The target was a YlxR domain-containing protein from Microbacteriaceae.

Target sequence: MVPVRTCVACRERAARTELLRVVVHEDRLVVDDRAVLPGRGAWVHPTVHCLDRAVTRGFLLRALRVSGKPDISPLENRLKKLMDN

Starting nanobody, numbered sequentially along the chain: EVQLVESGGGLVQPGRSLTLSCAASGFDVYISAMGWYRQAPGKQRELVAAIGLVIIEYADSVKGRFTISRDNAKNSIYLQMNSLRPEDTALYYCAREENDEDDEEITYWGQGTQVTVSS

A model of the two together, with the target as the first chain:
Amino acid sequence: MVPVRTCVACRERAARTELLRVVVHEDRLVVDDRAVLPGRGAWVHPTVHCLDRAVTRGFLLRALRVSGKPDISPLENRLKKLMDN
Amino acid sequence: EVQLVESGGGLVQPGRSLTLSCAASGFDVYISAMGWYRQAPGKQRELVAAIGLVIIEYADSVKGRFTISRDNAKNSIYLQMNSLRPEDTALYYCAREENDEDDEEITYWGQGTQVTVSS
Repeated sequence: MVPVRTCVACRERAARTELLRVVVHEDRLVVDDRAVLPGRGAWVHPTVHCLDRAVTRGFLLRALRVSGKPDISPLENRLKKLMDN
Repeated sequence: EVQLVESGGGLVQPGRSLTLSCAASGFDVYISAMGWYRQAPGKQRELVAAIGLVIIEYADSVKGRFTISRDNAKNSIYLQMNSLRPEDTALYYCAREENDEDDEEITYWGQGTQVTVSS
């Protein structure tokens, strides 16, 4: 049975393999493609819409319980790649 | 403590340009869903332009004429309005949109700045 997770942006459930895991690692919002980094993770669809909403509507930082201003550059880079496709 | 202060409105002739500004405090504009709305007398408030992290959207009626932008250092957003028409006459509002922990939408509004396009 494939583990199921909930996308923090759209609240839809999906197989873990269909979602991106995002963590705070060294004060950065990174995409944990192999799901191996320690700590609290949030799951989000690999779409520009869900990722942008997850950041700008507060879903991502709230799910990760972040109270600072982490570097979002890694997430922005992933978003930029998605927009080019 | 969220505050949004619009400025830059005025009376202009058709075909001219205006730049609206919205200075924000109490939150970071950069990581927030922001937008410009407008309301003409007797009409409902309508979205003009929205800006997220990378997504930008415009109402069909302003595409190609209006440009939304953000200056993170000044914690501000702007609306460049070119080729203004009488139908653009309205009270323009800066807005921040977010969701609370119960997933309810919350919109924060500024007080508005008047744009009047007339001969």

All the structures and binding outcomes here were predicted by computer, and none came from an experiment.

Against the target, D103->T made for an essentially unchanged binder in the prediction. In the nanobody's CDR3 loop, D103 had formed a salt bridge with the target's R11, whereas threonine only grazed the target's F59. That charge pair appeared dispensable, and the starting design remained the parent.

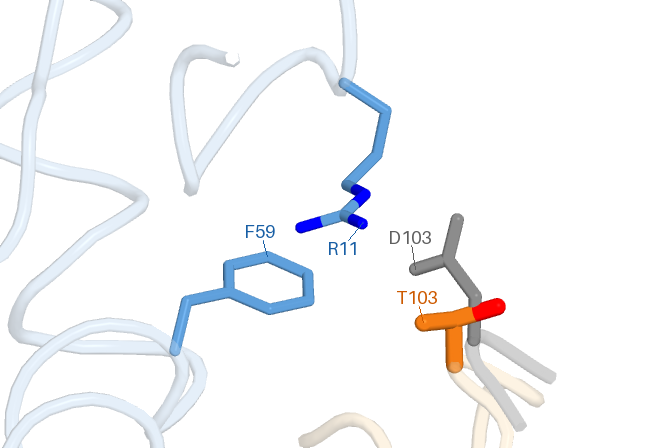
D103->T near target R11 and F59, with the old side chain in gray, the new one in orange and target residues in blue. Here and below, any dashes link polar atoms that lie close in one sampled model; the text counts only contacts that most of the models share.

The I31->L variant was predicted to bind about as well as the parent. This CDR1 side chain shifted from the target's V55 to its I72, and binder D103 lost its salt bridge. One hydrophobic contact seemed as good as the other, and the mutation was not kept.

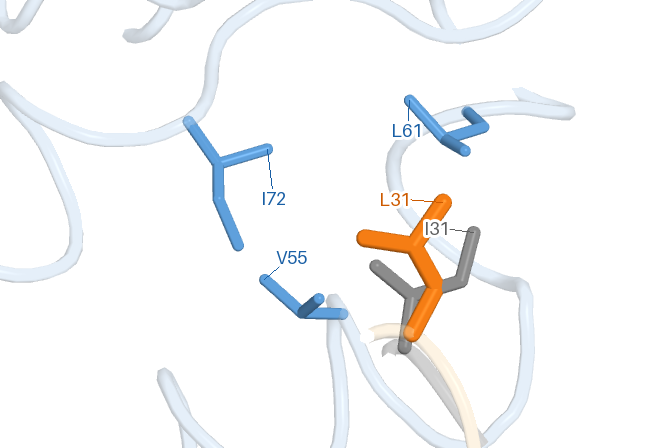
I31->L with target V55, L61 and I72.

Our model estimated that L53->I boosted binding. In CDR2, leucine had rested against the target's V55, I72, E76 and L79, with a backbone hydrogen bond to D52. Isoleucine kept that bond and traded I72 for packing against D52 and T56. It branches closer to the backbone, which may have suited this helical surface better. This variant became the parent.

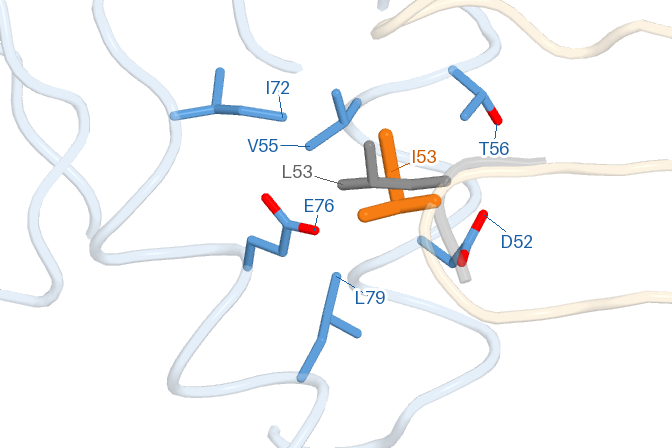
L53->I among target D52, V55, T56, I72, E76 and L79.

For the N99->D variant, predicted binding deteriorated. This CDR3 residue kept its backbone hydrogen bonds to the target's R57 and R62 and its contact with F59, while its other hydrogen bond to R57 became a salt bridge. Binder D103 also gained a salt bridge, to target R62. Stripping water from the new charge may have cost more than these pairings returned, and N99 stayed.

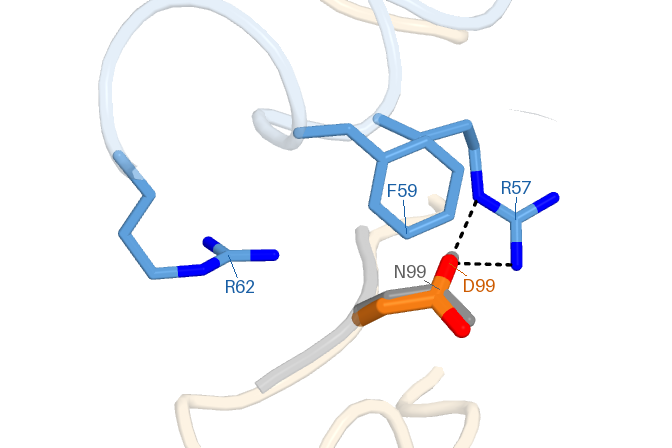
N99->D beside target R57, F59 and R62.

D100->W made for a far worse predicted binder and was discarded. The CDR3 aspartate had only brushed the target's R62, and tryptophan added a backbone hydrogen bond to it. The contacts did not explain the drop, though the loop may have struggled to accommodate such a large ring.

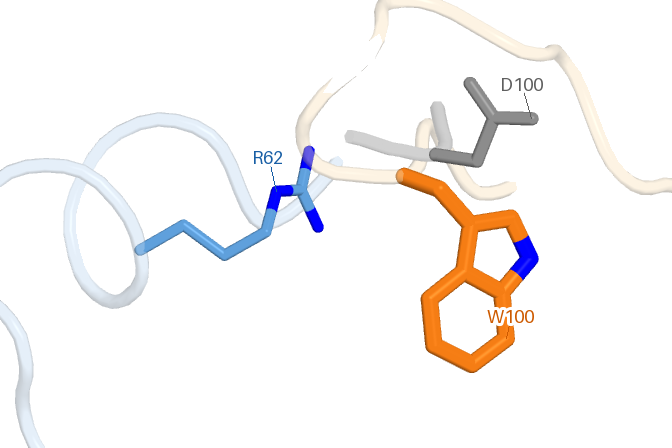
D100->W next to target R62.

The E97->T variant bound the target better in the model. The CDR3 glutamate had formed a salt bridge with the target's R57, and threonine lay against that arginine instead. Arginine offers a packing surface as well as a charge, and a short, neutral neighbor may have fitted it more comfortably. The mutation joined L53->I in the parent.

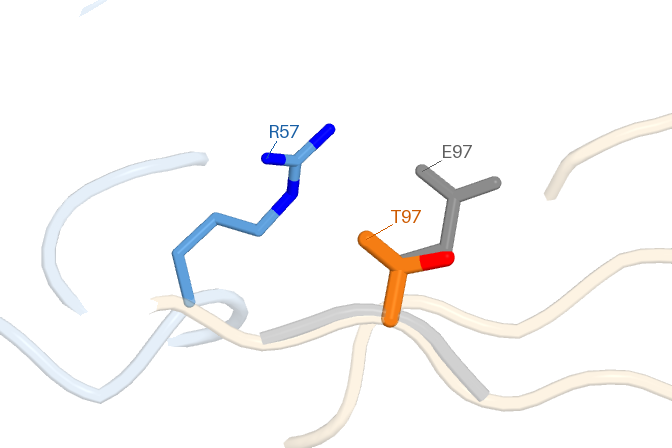
E97->T beside target R57.

Our model estimated that Y30->P left binding about the same. The CDR1 tyrosine had leaned on the target's I72, while proline found no lasting contact. The ring apparently contributed little in this parent, but with no gain from replacing it, Y30 stayed.

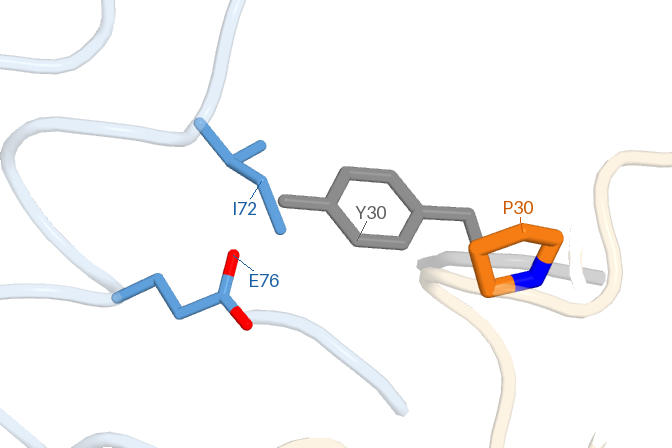
Y30->P with target I72 and E76.

For the D100->N/D103->E variant, predicted binding persisted largely unchanged. So did the contacts of these CDR3 residues: N100 still skimmed the target's R62, and the longer E103 preserved the packing and salt bridge with its R11. Neither conservative swap was carried forward.

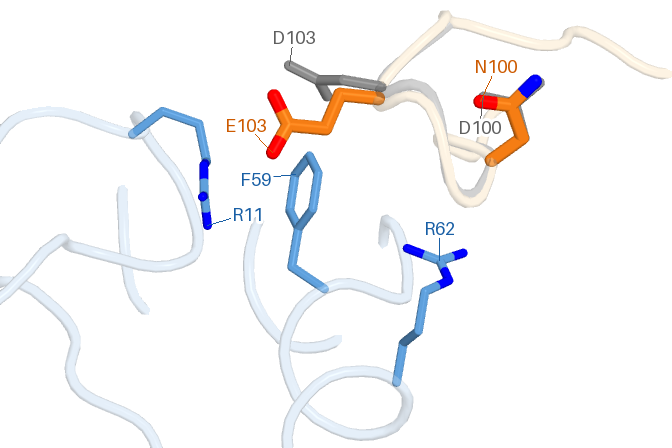
D100->N/D103->E near target R11, F59 and R62.

Against the target, S32->E made for a much worse binder in the prediction. Both serine and glutamate at this CDR1 position scarcely reached the target's T56, so the contacts gave no clear cause. A longer, charged side chain may have been hard to house between binder residues 31 and 33 at the interface. Serine was retained.

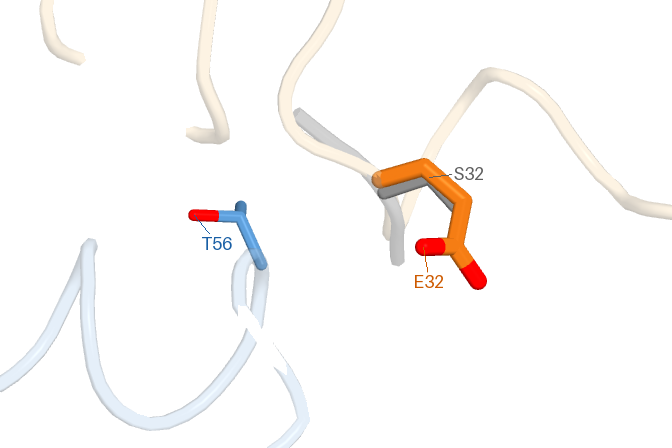
S32->E next to target T56.

The Y30->R/V54->L variant was predicted to bind worse and was dropped. Arginine kept the contact with the target's I72, and leucine in CDR2 added target K80 to valine's contacts with D52, L79 and M83. Meanwhile, binder D28 lost its salt bridge to target K69. A new positive charge near that lysine could have been unfavorable, but neither mutation was tested alone.

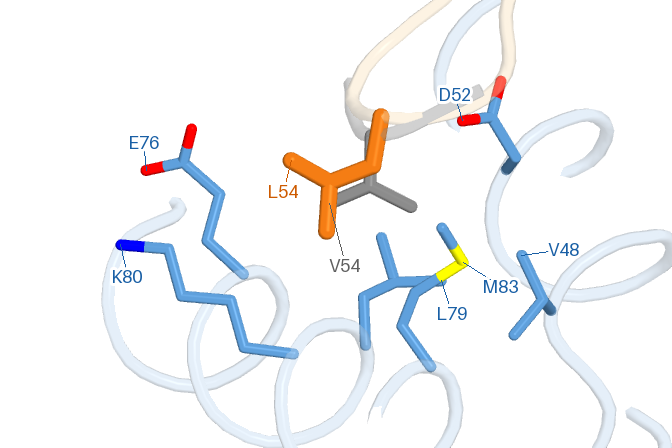
V54->L among target V48, D52, E76, L79, K80 and M83.

By our model's estimate, E101->S did not appreciably change binding. The CDR3 glutamate had rested against the target's R62, which the shorter serine hardly reached. That contact seemed to matter little, and the parent stood.

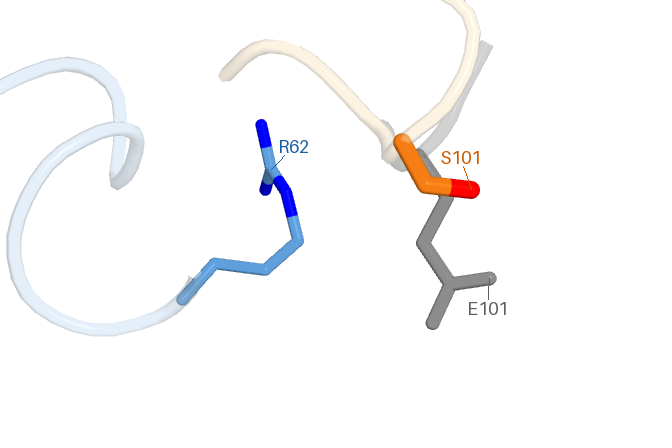
E101->S beside target R62.

For the D28->W/D100->S variant, computed binding improved. In CDR1, tryptophan gave up the salt bridge with the target's K69 but still lay against it, as aromatic rings often do along a lysine's carbon chain. S100 gained a backbone hydrogen bond to target R62, as tryptophan had at that position, but without the bulk.

Elsewhere, binder Y30 picked up contact with target K69 and a hydrogen bond to the backbone of target P70. Binder E98 settled against target R57, and binder D103 lost its salt bridge to target R11. The gain could not be assigned to either mutation alone, and both entered the parent.

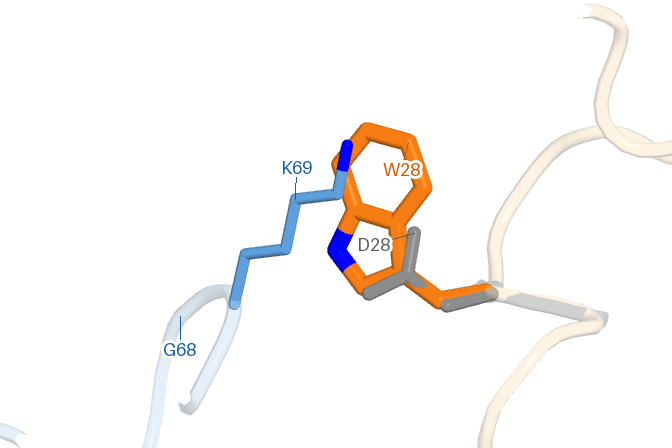
D28->W with target G68 and K69.

I55->R/N99->Q made for a weaker predicted binder and was not kept. Arginine in CDR2 held on to the target's V48 and D52 and added a hydrogen bond to its H49. Glutamine preserved the hydrogen bonds of N99, but neither it nor binder E98 packed against target R57 any longer. That looser fit might explain the decline, although the new charge at binder position 55 could also have contributed.

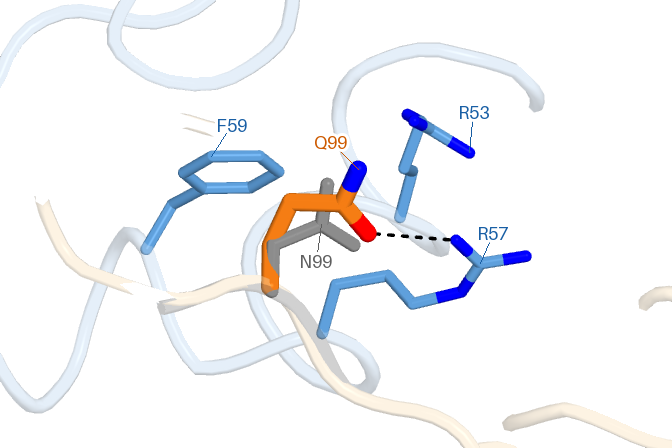
N99->Q near target R53, R57 and F59.

The V54->I variant was expected to bind about as well as the parent. Like leucine earlier, isoleucine reached the target's K80 while keeping the contacts with D52, L79 and M83, and binder D103 regained contact with target R11. Valine apparently covered this hydrophobic patch well enough already, and it stayed.

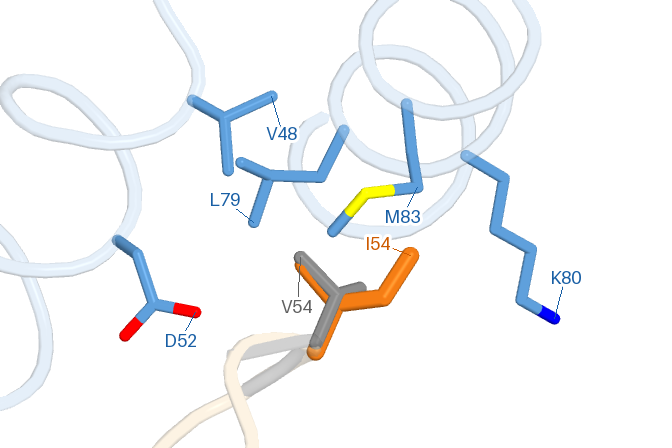
V54->I among target V48, D52, L79, K80 and M83.

Our model estimated that Y30->L/S32->N diminished binding. Leucine still touched the target's I72 but lost K69 and, having no hydroxyl, the hydrogen bond to P70. Asparagine, like serine, only grazed target T56. Either the lost tyrosine contacts or a larger residue at binder position 32 could have been responsible, and the pair was set aside.

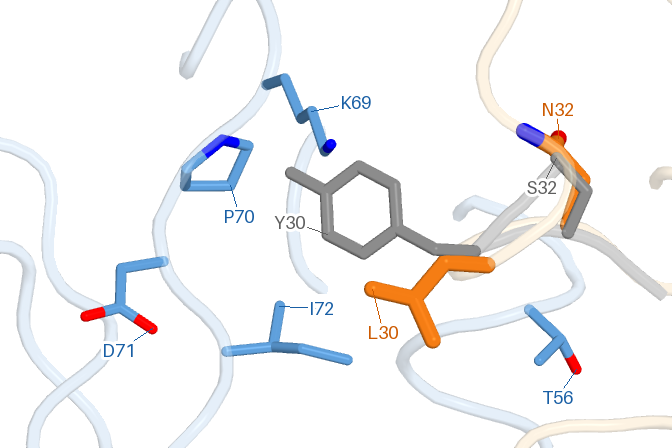
Y30->L/S32->N with target T56, K69, P70, D71 and I72.

For the A33->T variant, predicted binding held steady. This CDR1 residue kept its backbone-to-backbone hydrogen bond with the target's T56 and exchanged alanine's packing for hydrogen bonds to T56 and R57, while binder I53 lost a contact with target I72. The new bonds may merely have replaced bonds to water, and the mutation was not adopted.

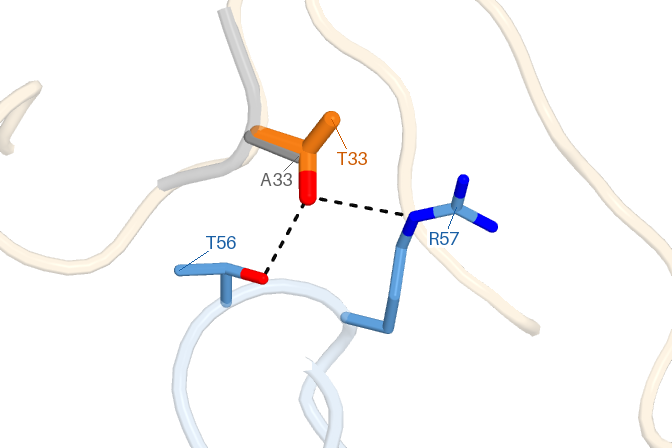
A33->T beside target T56 and R57.

The best design overall carried D28->W/L53->I/E97->T/D100->S. It was predicted to bind far better than the starting nanobody, with a confidently modelled interface.

Final sequence: EVQLVESGGGLVQPGRSLTLSCAASGFWVYISAMGWYRQAPGKQRELVAAIGIVIIEYADSVKGRFTISRDNAKNSIYLQMNSLRPEDTALYYCARTENSEDDEEITYWGQGTQVTVSS

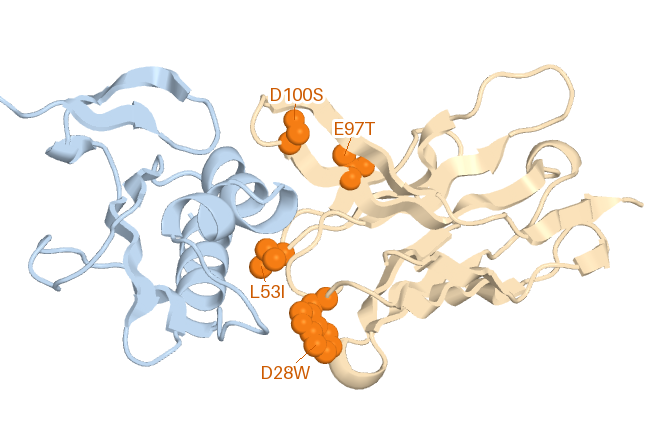
The whole final complex, with the target in pale blue, the binder in pale orange and the side chains that differ from the start as orange spheres.

Taken together, the predictions favored a binder with branched hydrophobic residues in CDR2. Its I53, V54 and I55 covered the target's helices around V48, V55, L79 and M83, with their backbones hydrogen-bonded to target D52. In CDR1, the favored arrangement placed aromatic W28 and Y30 against target K69, a hydrophobic residue at 31, a small serine at 32, and alanine or threonine at 33, bonded through the backbone to target T56. In CDR3, compact, neutral residues did well beside the target's R57, F59 and R62: threonine at 97, asparagine at 99 and serine at 100, though S100 was only tested together with W28.

The predictions argued against glutamate at binder position 32, aspartate at 99 and tryptophan at 100, while 101 and 103 tolerated change. Although this face of the target is rich in arginine and lysine, the model generally favored a close fit against those side chains over additional salt bridges to them.